# Reading a nanobody interface with L-rhamnose mutarotase

The starting design was a 121-residue nanobody, modelled with all three of its binding loops (CDRs) against bacterial L-rhamnose mutarotase.

Target sequence: MSKIRRFGCVVQVRPEKLEYYKALHANPWPEVNAMIKECNLRNFSIYYKSGLLFSYLEYMGDDYEADQKKMAAHLKTQEWWQETGPCQKSLDGEPDGTLWVEMEEIYHLD

Starting nanobody: QVQLVESGGGLVQPGGSLRLSCAASGFDVGSYFMYWVRQPPGKGLEWVSGIVNYRSIKIYADSVEGRFTIIRDNDKKMVYLQMTSLKTEDTAVYYCAKGAFDEDGVTGDYEGQGTQVTVSS

Computed backbone of the complex, before any changes:
């Protein structure tokens, strides 16, 4: 039924916030994890290198925009993003300030 | 210091368009939730639209979805509300705010004077 969508994204982490950012993800909040799963996201990983955070995740639902809005309206998720968002900084050249810019997928093997 | 200054309000006819502006200072706009609330005459605050700090997800109250668009320009430290198809029910003072929001719309930082939008024939 659903086609799996893959997202590779990148954002800067503020150097003075890196340790805090890692600590947050070492002890993730159960309600936030549950909402991510309820919104049909899976295989969600975040990697760090050289001032950058890279993420990979897959979406397996039927209405991506509706699931994103559900996640954004979830109060515990909002509290979580109030902790993580200030640790991040948009990439240079992102005038709208988007955090987690989607990268072009240039190769995929099942 | 966080400062938010709203502008761009005015008198418009039903069906008209208006763009509101929120000039922000003292923080990185893209790292925080930004949203608009409004206060209709003689009523309490109601939440209108927000842009979150995760992949720039935008959300709208049912009453304005499809008619209003929230826009962030992080380089200019601006948040806009593009309003179209305005109705008399949209008459209100509009405020922008920084921080988390819920259906009550009262938990963020908003200290501006707001900007008046009046929709009348």
């Amino acid at each position: 039924m659903s086609k799996i969508r893959r997202f590779g994204c990148v954002v800067q982490v503020r150097p003075e916030k890196l340790e805090y950012y890692k600590a947050l993800h070492a002890n993730p909040w159960p309600e936030v994890n549950a909402m991510i799963k309820e919104c049909n996201l899976r295989n969600f990983s975040i990697y760090y290198k050289s001032g950058l955070l890279f993420s990979y995740l897959e979406y397996m639902g039927d209405d991506y925009e509706a699931d994103q809005k559900k996640m954004a309206a979830h109060l515990k998720t909002q509290e979580w993003w109030q902790e993580t968002g200030p640790c991040q900084k948009s990439l240079d050249g992102e005038p709208d300030g988007t955090l987690w810019v989607e990268m072009e997928e240039i190769y995929h093997l099942d | 210091q966080v400062q938010l200054v709203e502008s761009g309000g005015g008198l418009v006819q039903p069906g008209g368009s208006l763009r509101l502006s929120c000039a922000a200072s003292g923080f990185d706009v893209g790292s925080y939730f930004m949203y608009w609330v409004r206060q209709p005459p003689g009523k309490g605050l109601e939440w209108v639209s927000g842009i979150v700090n995760y992949r720039s997800i935008k959300i709208y109250a049912d009453s304005v979805e499809g008619r209003f668009t929230i826009i962030r320009d992080n380089d200019k430290k601006m948040v806009y509300l593009q309003m179209t198809s305005l109705k008399t029910e949209d008459t209100a003072v509009y405020y922008c705010a920084k921080g988390a929001f819920d259906e009550d719309g009262v938990t963020g930082d908003y200290e501006g004077q707001g900007t008046q939008v009046t929709v009348s024939s």

Residues are numbered sequentially along each chain, not by an antibody scheme. Every structure and binding outcome here is a computed prediction, with no laboratory measurement behind it.

In the binder's CDR2, V52, N53 and Y54 gathered around target W81, on a helix, while R55 formed a salt bridge with target E102. In CDR1, D28 paired with target R14, and Y32 and F33 rested on the helical surface. CDR3 reached target Q78 and L75 through F101 and D102.

Each mutant was compared with the template, meaning the best design up to that point. All mutations were in the binder, and the target's residues are labelled as such.

## CDR3 and the helical face

The mutation E103→P replaced a CDR3 glutamate that had no stable contact with the target. It was predicted to strongly disfavor binding, and the mutant could not be placed reliably on the target. Proline restricts the backbone and removes an amide hydrogen, so it may have disturbed the shape of the loop.

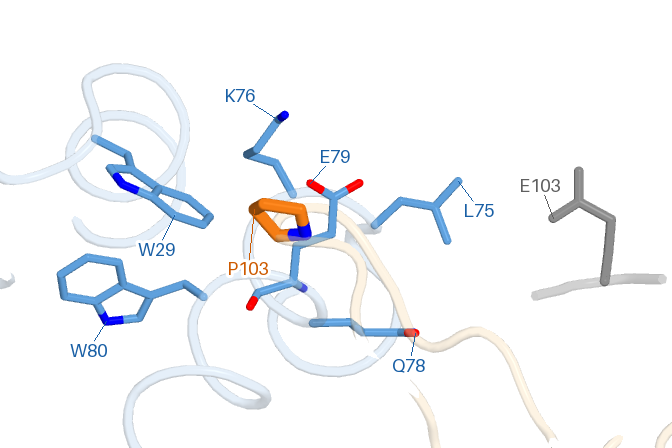
E103→P is laid onto the template's pose near target L75, Q78 and E79, with the old side chain gray, the new one orange and target residues blue. Each close-up shows one of several predicted models, with close polar atoms joined by dashes; the text counts only contacts that most of the models share.

Y54→V and I57→T were made together in CDR2. Y54 had packed against target M71, W81 and W100, and I57 against target Q68 and A72. Following these mutations, the binder was expected to bind less tightly. V54 kept both tryptophans and made a backbone hydrogen bond with target W100, but lost the methionine, while T57 kept only the alanine. The smaller side chains probably covered the surface less fully, although their effects could not be separated.

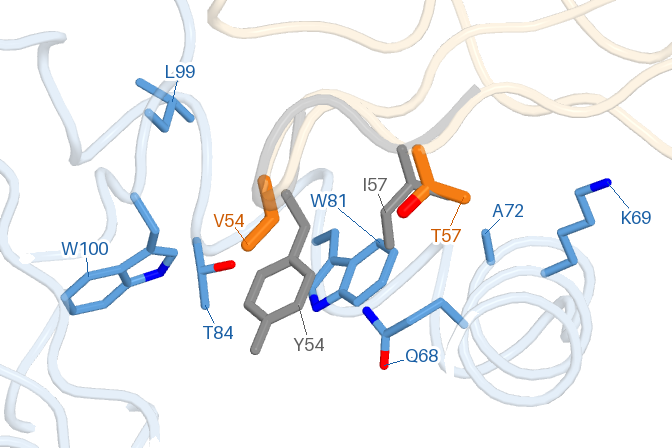
Y54→V and I57→T are shown with target Q68, A72, W81 and W100.

Y32→R changed a CDR1 tyrosine that lay against target P86. Relative to the template, this mutant was predicted to bind far worse. R32 still touched the proline, but binder S31 lost its hydrogen bond to the backbone of target Q88, and binder S56 its packing on target T98. Aromatic faces stack well on proline, and a flexible, charged chain may have been a poor substitute.

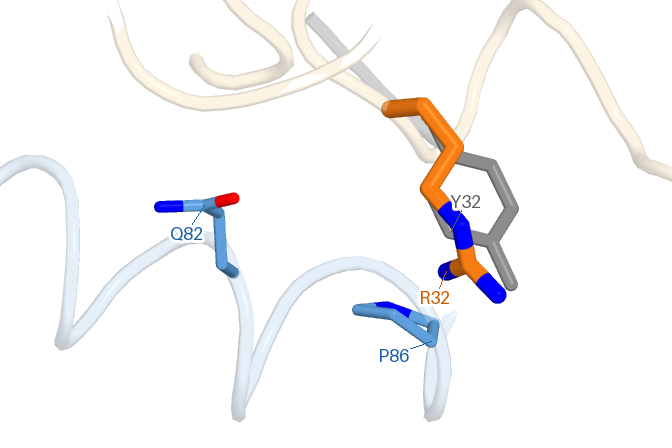
Y32→R is shown beside target Q82 and P86.

N53→I altered a CDR2 asparagine that both packed on target W81 and hydrogen-bonded to its backbone. In silico, the mutation sharply lowered affinity. No dependable pose emerged, leaving no new contacts to inspect. Isoleucine's branched, nonpolar side chain cannot form a hydrogen bond, which plausibly cost the loop an anchor.

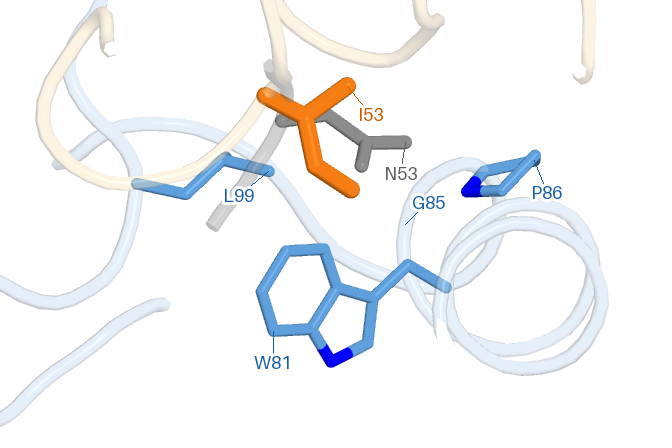
N53→I is shown among target W81, G85, P86 and L99.

F101→I and G105→D came together in CDR3. F101 had bonded to target Q78 through its backbone, and G105 had no lasting contact. The pair was predicted to favor binding. I101 kept the backbone bond, D105 found no steady partner, and binder A100 now packed on target Q78. The loop may have settled more closely on the helix, but neither mutation could be credited alone. Both were carried forward in the new template.

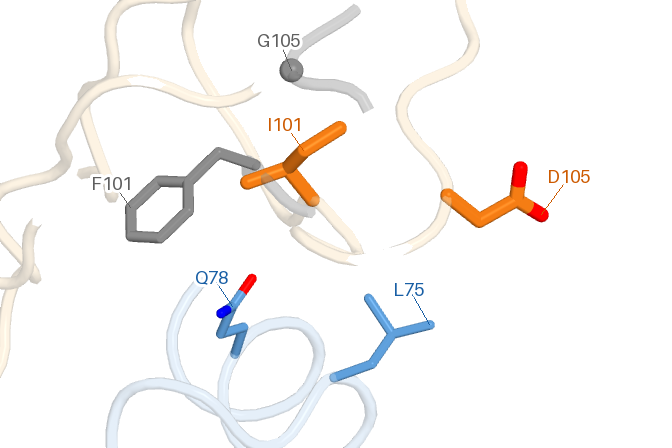
F101→I and G105→D are shown with target L75 and Q78.

## CDR1 and CDR3 around target Q78

F33→D in CDR1 was combined with G99→R in CDR3. In the template, F33 packed on target Q78 and made a backbone hydrogen bond to target Q82, which G99 only grazed. With these changes, the binder was expected to hold the target less tightly. D33 scarcely reached target Q78, R99 still only grazed target Q82, and binder I101 lost its backbone bond, although CDR2 gained contacts. Losing the ring was one plausible cause, and fitting an arginine in place of glycine was another.

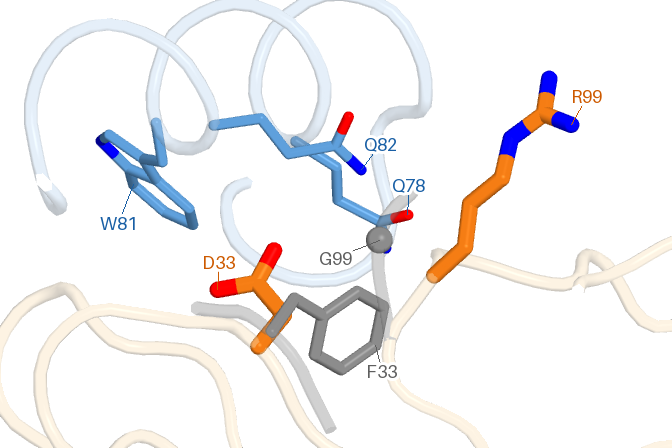
F33→D and G99→R are shown near target Q78, W81 and Q82.

E103→P was then made in this template, where the glutamate brushed target A73. Compared with the template, the mutant was predicted to bind worse. P103 had no persistent contact. Binder F33 gained packing on target W81, but A100 came away from target Q78 and I59 from target K69. Proline thus hurt in both backgrounds, consistent with an effect on loop shape.

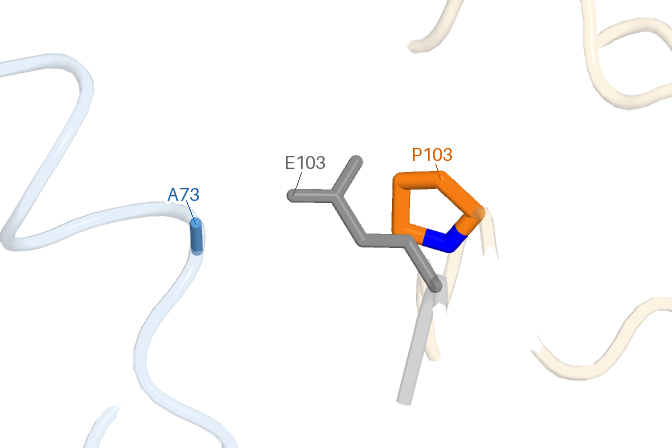
E103→P is shown beside target A73.

F33→H put a more polar ring in place of the phenylalanine that contacted target Q78 and Q82. Computed affinity was about unchanged, and the template kept F33. H33 packed on target Q78 and W81 and hydrogen-bonded to the backbone of the former. Elsewhere, binder R55 gained a bond to the backbone of target W100, while binder N74 and D75 lost theirs to target P95. Histidine probably preserved the flat packing surface, with the other gains and losses cancelling.

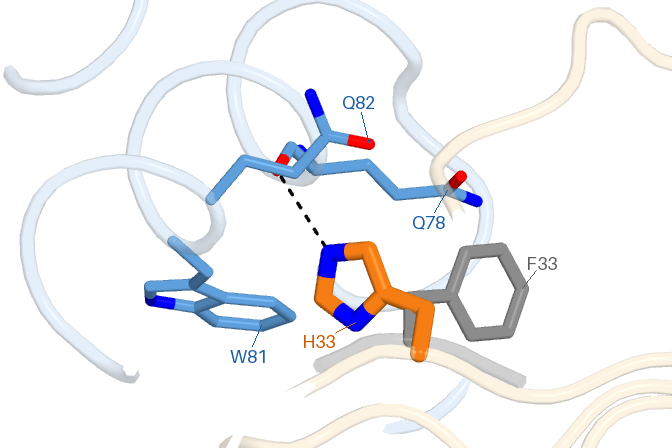
F33→H is shown with target Q78, W81 and Q82.

## Target W81 and the neighboring loop

N53→L was paired with D102→E. N53 had packed on target W81 and bonded to its backbone, whereas D102, in CDR3, only skimmed target L75. The pair was predicted to strongly disfavor binding, and no trustworthy bound arrangement was found. Leucine is close to asparagine in shape but lacks its amide, making the missing hydrogen bond a likely cause, though D102→E could have contributed.

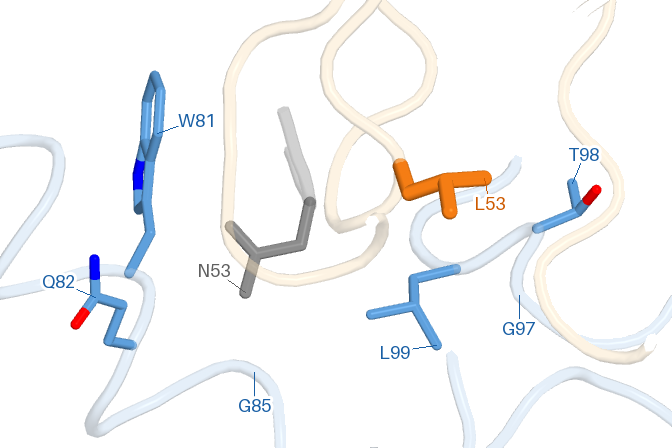
N53→L is shown among target W81, G85 and L99.

V52→A shortened a CDR2 side chain that touched target A72 and W81. Following this mutation, the binder was expected to bind more tightly. A52 touched only the tryptophan, and binder N53 stopped packing on that residue while keeping its hydrogen bond. The contacts alone did not explain the gain, but a smaller residue may have let the loop sit with less strain. This mutant became the template.

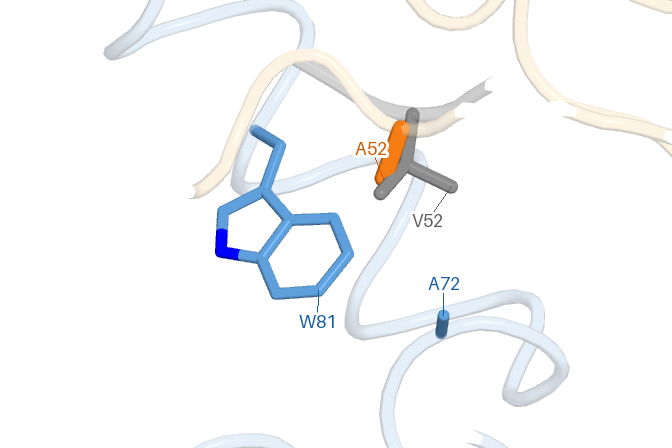
V52→A is shown with target A72 and W81.

G30→Y added a large side chain in CDR1, where glycine had lightly touched target G97 and L99. Relative to the template, it was predicted to bind about the same, and it was not kept. Y30 hydrogen-bonded to target R14 and packed on target K89, S90, G97 and L99. The backbone bond to target Q82 passed from binder A100 to F33. The added contacts brought no evident benefit, perhaps because covering a partly polar surface also means displacing its water.

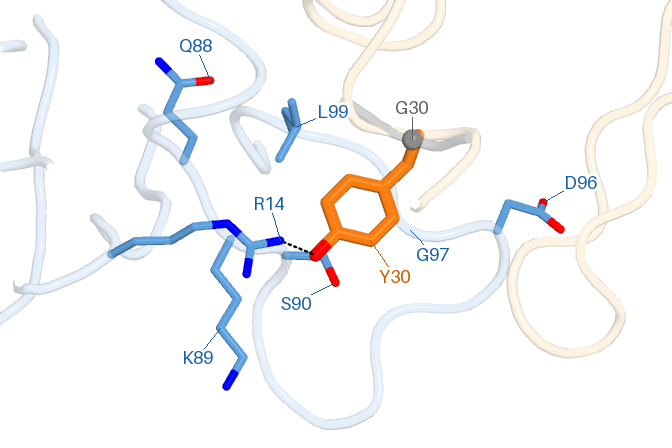
G30→Y is shown near target R14, K89, S90, G97 and L99.

N53→F replaced the asparagine whose contact was now just its hydrogen bond to the backbone of target W81. In silico, affinity fell steeply. F53 packed on target W81, G85 and L99, but the bond was gone. Binder Y54 and R55 both lost their packing on target W100, and R55 its backbone bond with target L99. Despite some gains elsewhere, the ring appeared to have pushed its neighbors out of position.

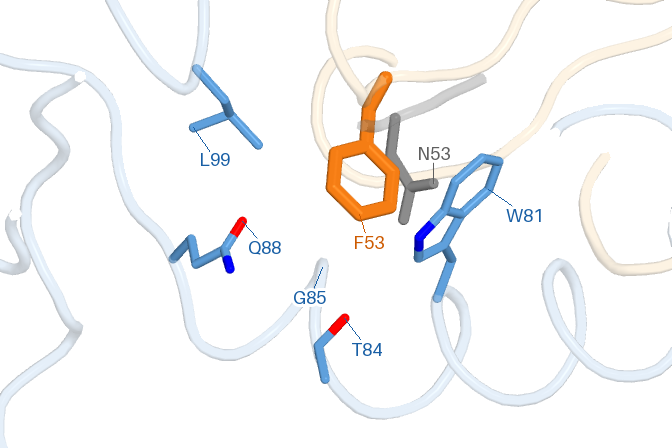
N53→F is shown among target W81, G85 and L99.

F33→E introduced a negative charge where phenylalanine packed on target Q78. The mutation was predicted to disfavor binding. E33 lay against target Q78 and W81, while binder A100 lost its packing on target E79. A carboxylate is costly to shield from water, which may explain why glutamate fared worse than histidine had against the same residues.

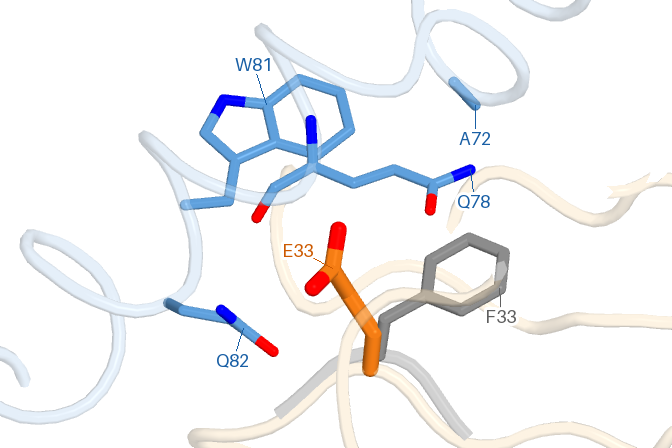
F33→E is shown with target Q78, W81 and Q82.

A52→I enlarged the alanine that rested on target W81. After this change, the binder was expected to bind much less tightly. I52 reached target A72 as well as the tryptophan, but binder Y54 lost target M71, and binder I57 lost target Q68 and A72. The bulk probably wedged CDR2 away from the helical face, an inference that fit the predicted order of alanine, then valine, then isoleucine.

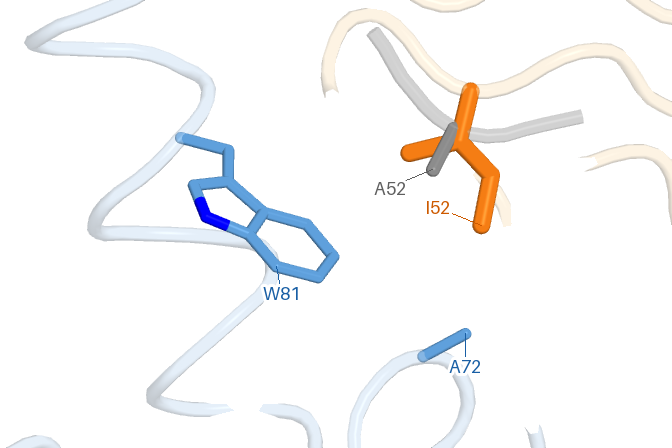
A52→I is shown beside target A72 and W81.

## From target P86 across to M71

S31→V changed a CDR1 serine that sat against target P86. Set against the template, the mutant was predicted to bind about equally well, and serine was retained. V31 touched target G85 and P86, with no other contact changing. This position seemed to accept a small side chain, whether polar or not.

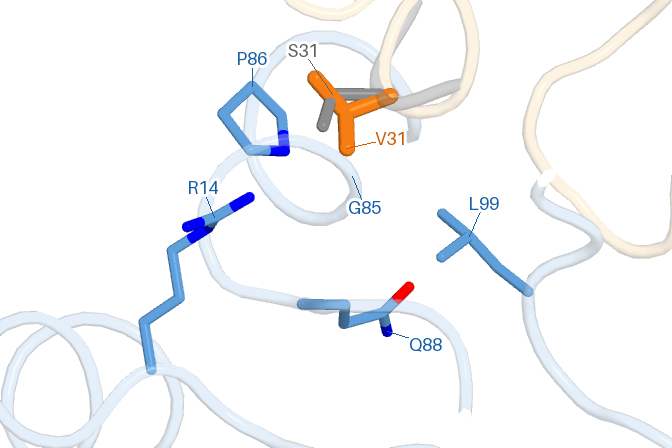
S31→V is shown near target G85 and P86.

N53→Y and D102→Y placed tyrosines in CDR2 and CDR3. N53 had bonded to the backbone of target W81, and D102 had made glancing contact with target L75. Computed affinity dropped greatly. Y53 packed on target W81, T84, G85, Q88 and L99 and hydrogen-bonded to the threonine, while Y102 met target E79. Binder R72 lost its bond to the backbone of target D96. The two effects were not separable, but the result agreed with the other position 53 mutants in suggesting that packing could not replace asparagine's bond.

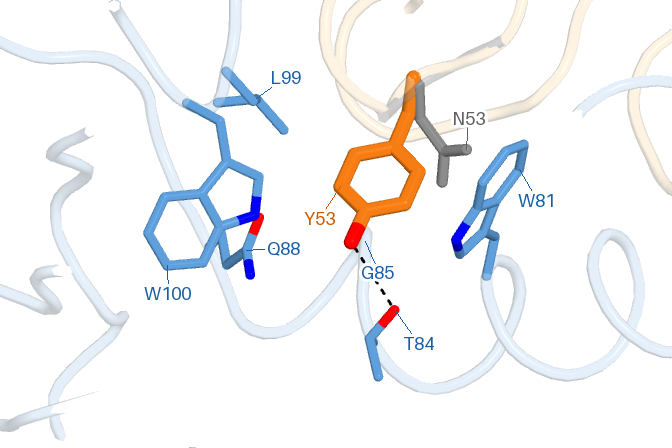
N53→Y is shown among target W81, T84, G85, Q88 and L99.

Y54→R exchanged the tyrosine lying against target M71, W81 and W100 for a positively charged residue. It was predicted to weigh heavily against binding. R54 kept both tryptophans but lost the methionine, and binder R55 no longer packed on target W100. Arginine can stack on tryptophan, but this hydrophobic patch probably suited a broad, neutral ring. Valine had also failed to reach target M71.

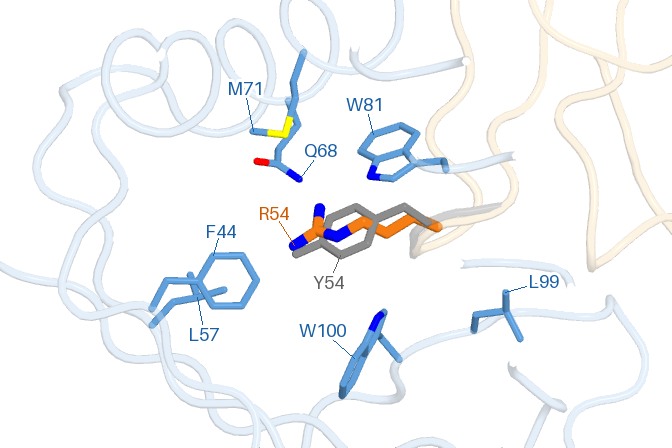
Y54→R is shown with target M71, W81 and W100.

## The helix at target Q78 and E79

F33→N was made alongside A100→L. F33 had packed on target Q78, while A100, in CDR3, had packed on target Q78 and E79 and bonded through its backbone to target Q82. Following these mutations, the binder was expected to bind less tightly. N33 made only faint contacts, and L100 kept the packing but not the bond, although binder N53 and I101 gained some packing. Either the missing ring or the lost bond could have been responsible.

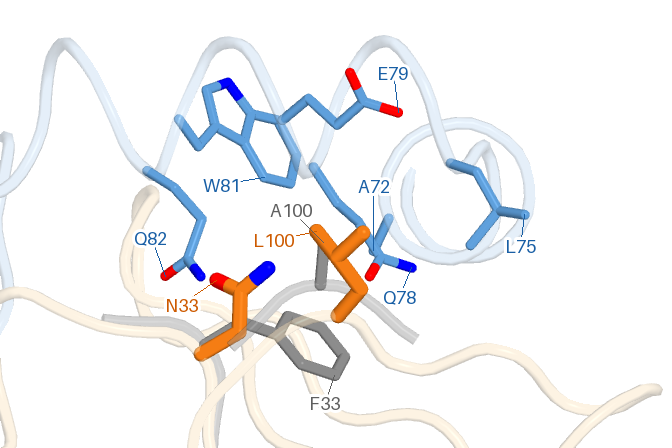
F33→N and A100→L are shown near target Q78, E79, W81 and Q82.

## The interface as a whole

The best design carried V52→A, F101→I and G105→D. It was predicted to bind far better than the starting nanobody, and its interface was modelled with confidence.

Final nanobody: QVQLVESGGGLVQPGGSLRLSCAASGFDVGSYFMYWVRQPPGKGLEWVSGIANYRSIKIYADSVEGRFTIIRDNDKKMVYLQMTSLKTEDTAVYYCAKGAIDEDDVTGDYEGQGTQVTVSS

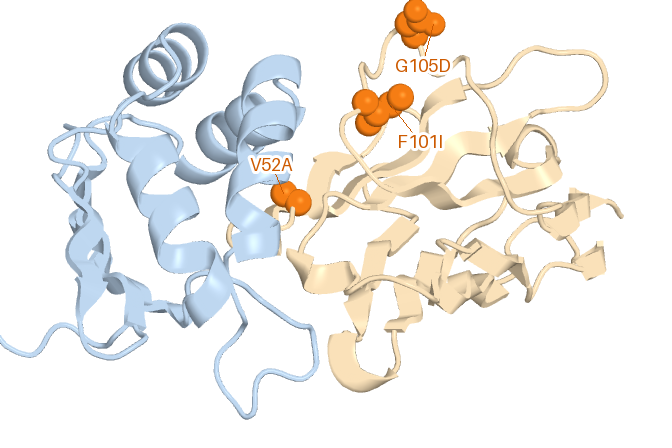
The whole final complex is shown with the target pale blue, the binder pale orange and the side chains from V52→A, F101→I and G105→D as orange spheres.

The predictions favored a binder whose CDR2 fitted closely around target W81: a small alanine at 52, an asparagine at 53 to bond to the target backbone, and a tyrosine at 54 spanning target M71, W81 and W100. In CDR1 they favored rings, with tyrosine at 32 on target P86 and phenylalanine or histidine at 33 on target Q78. In CDR3 they favored I101 and D105, tested only as a pair, with A100 lying against the helix. Salt bridges from binder D28, R55 and E65 to target R14, E102 and K69, respectively, surrounded this core, though no mutant tested them.

The changes to avoid, by these predictions, were bulk at binder position 52, hydrophobic or aromatic replacements at 53, arginine at 32 or 54, an acid at 33 and proline at 103. Tyrosine at 30 and valine at 31 were tolerated without gain. Overall, the models favored side chains that left their neighbors well seated over those that simply touched more of the target.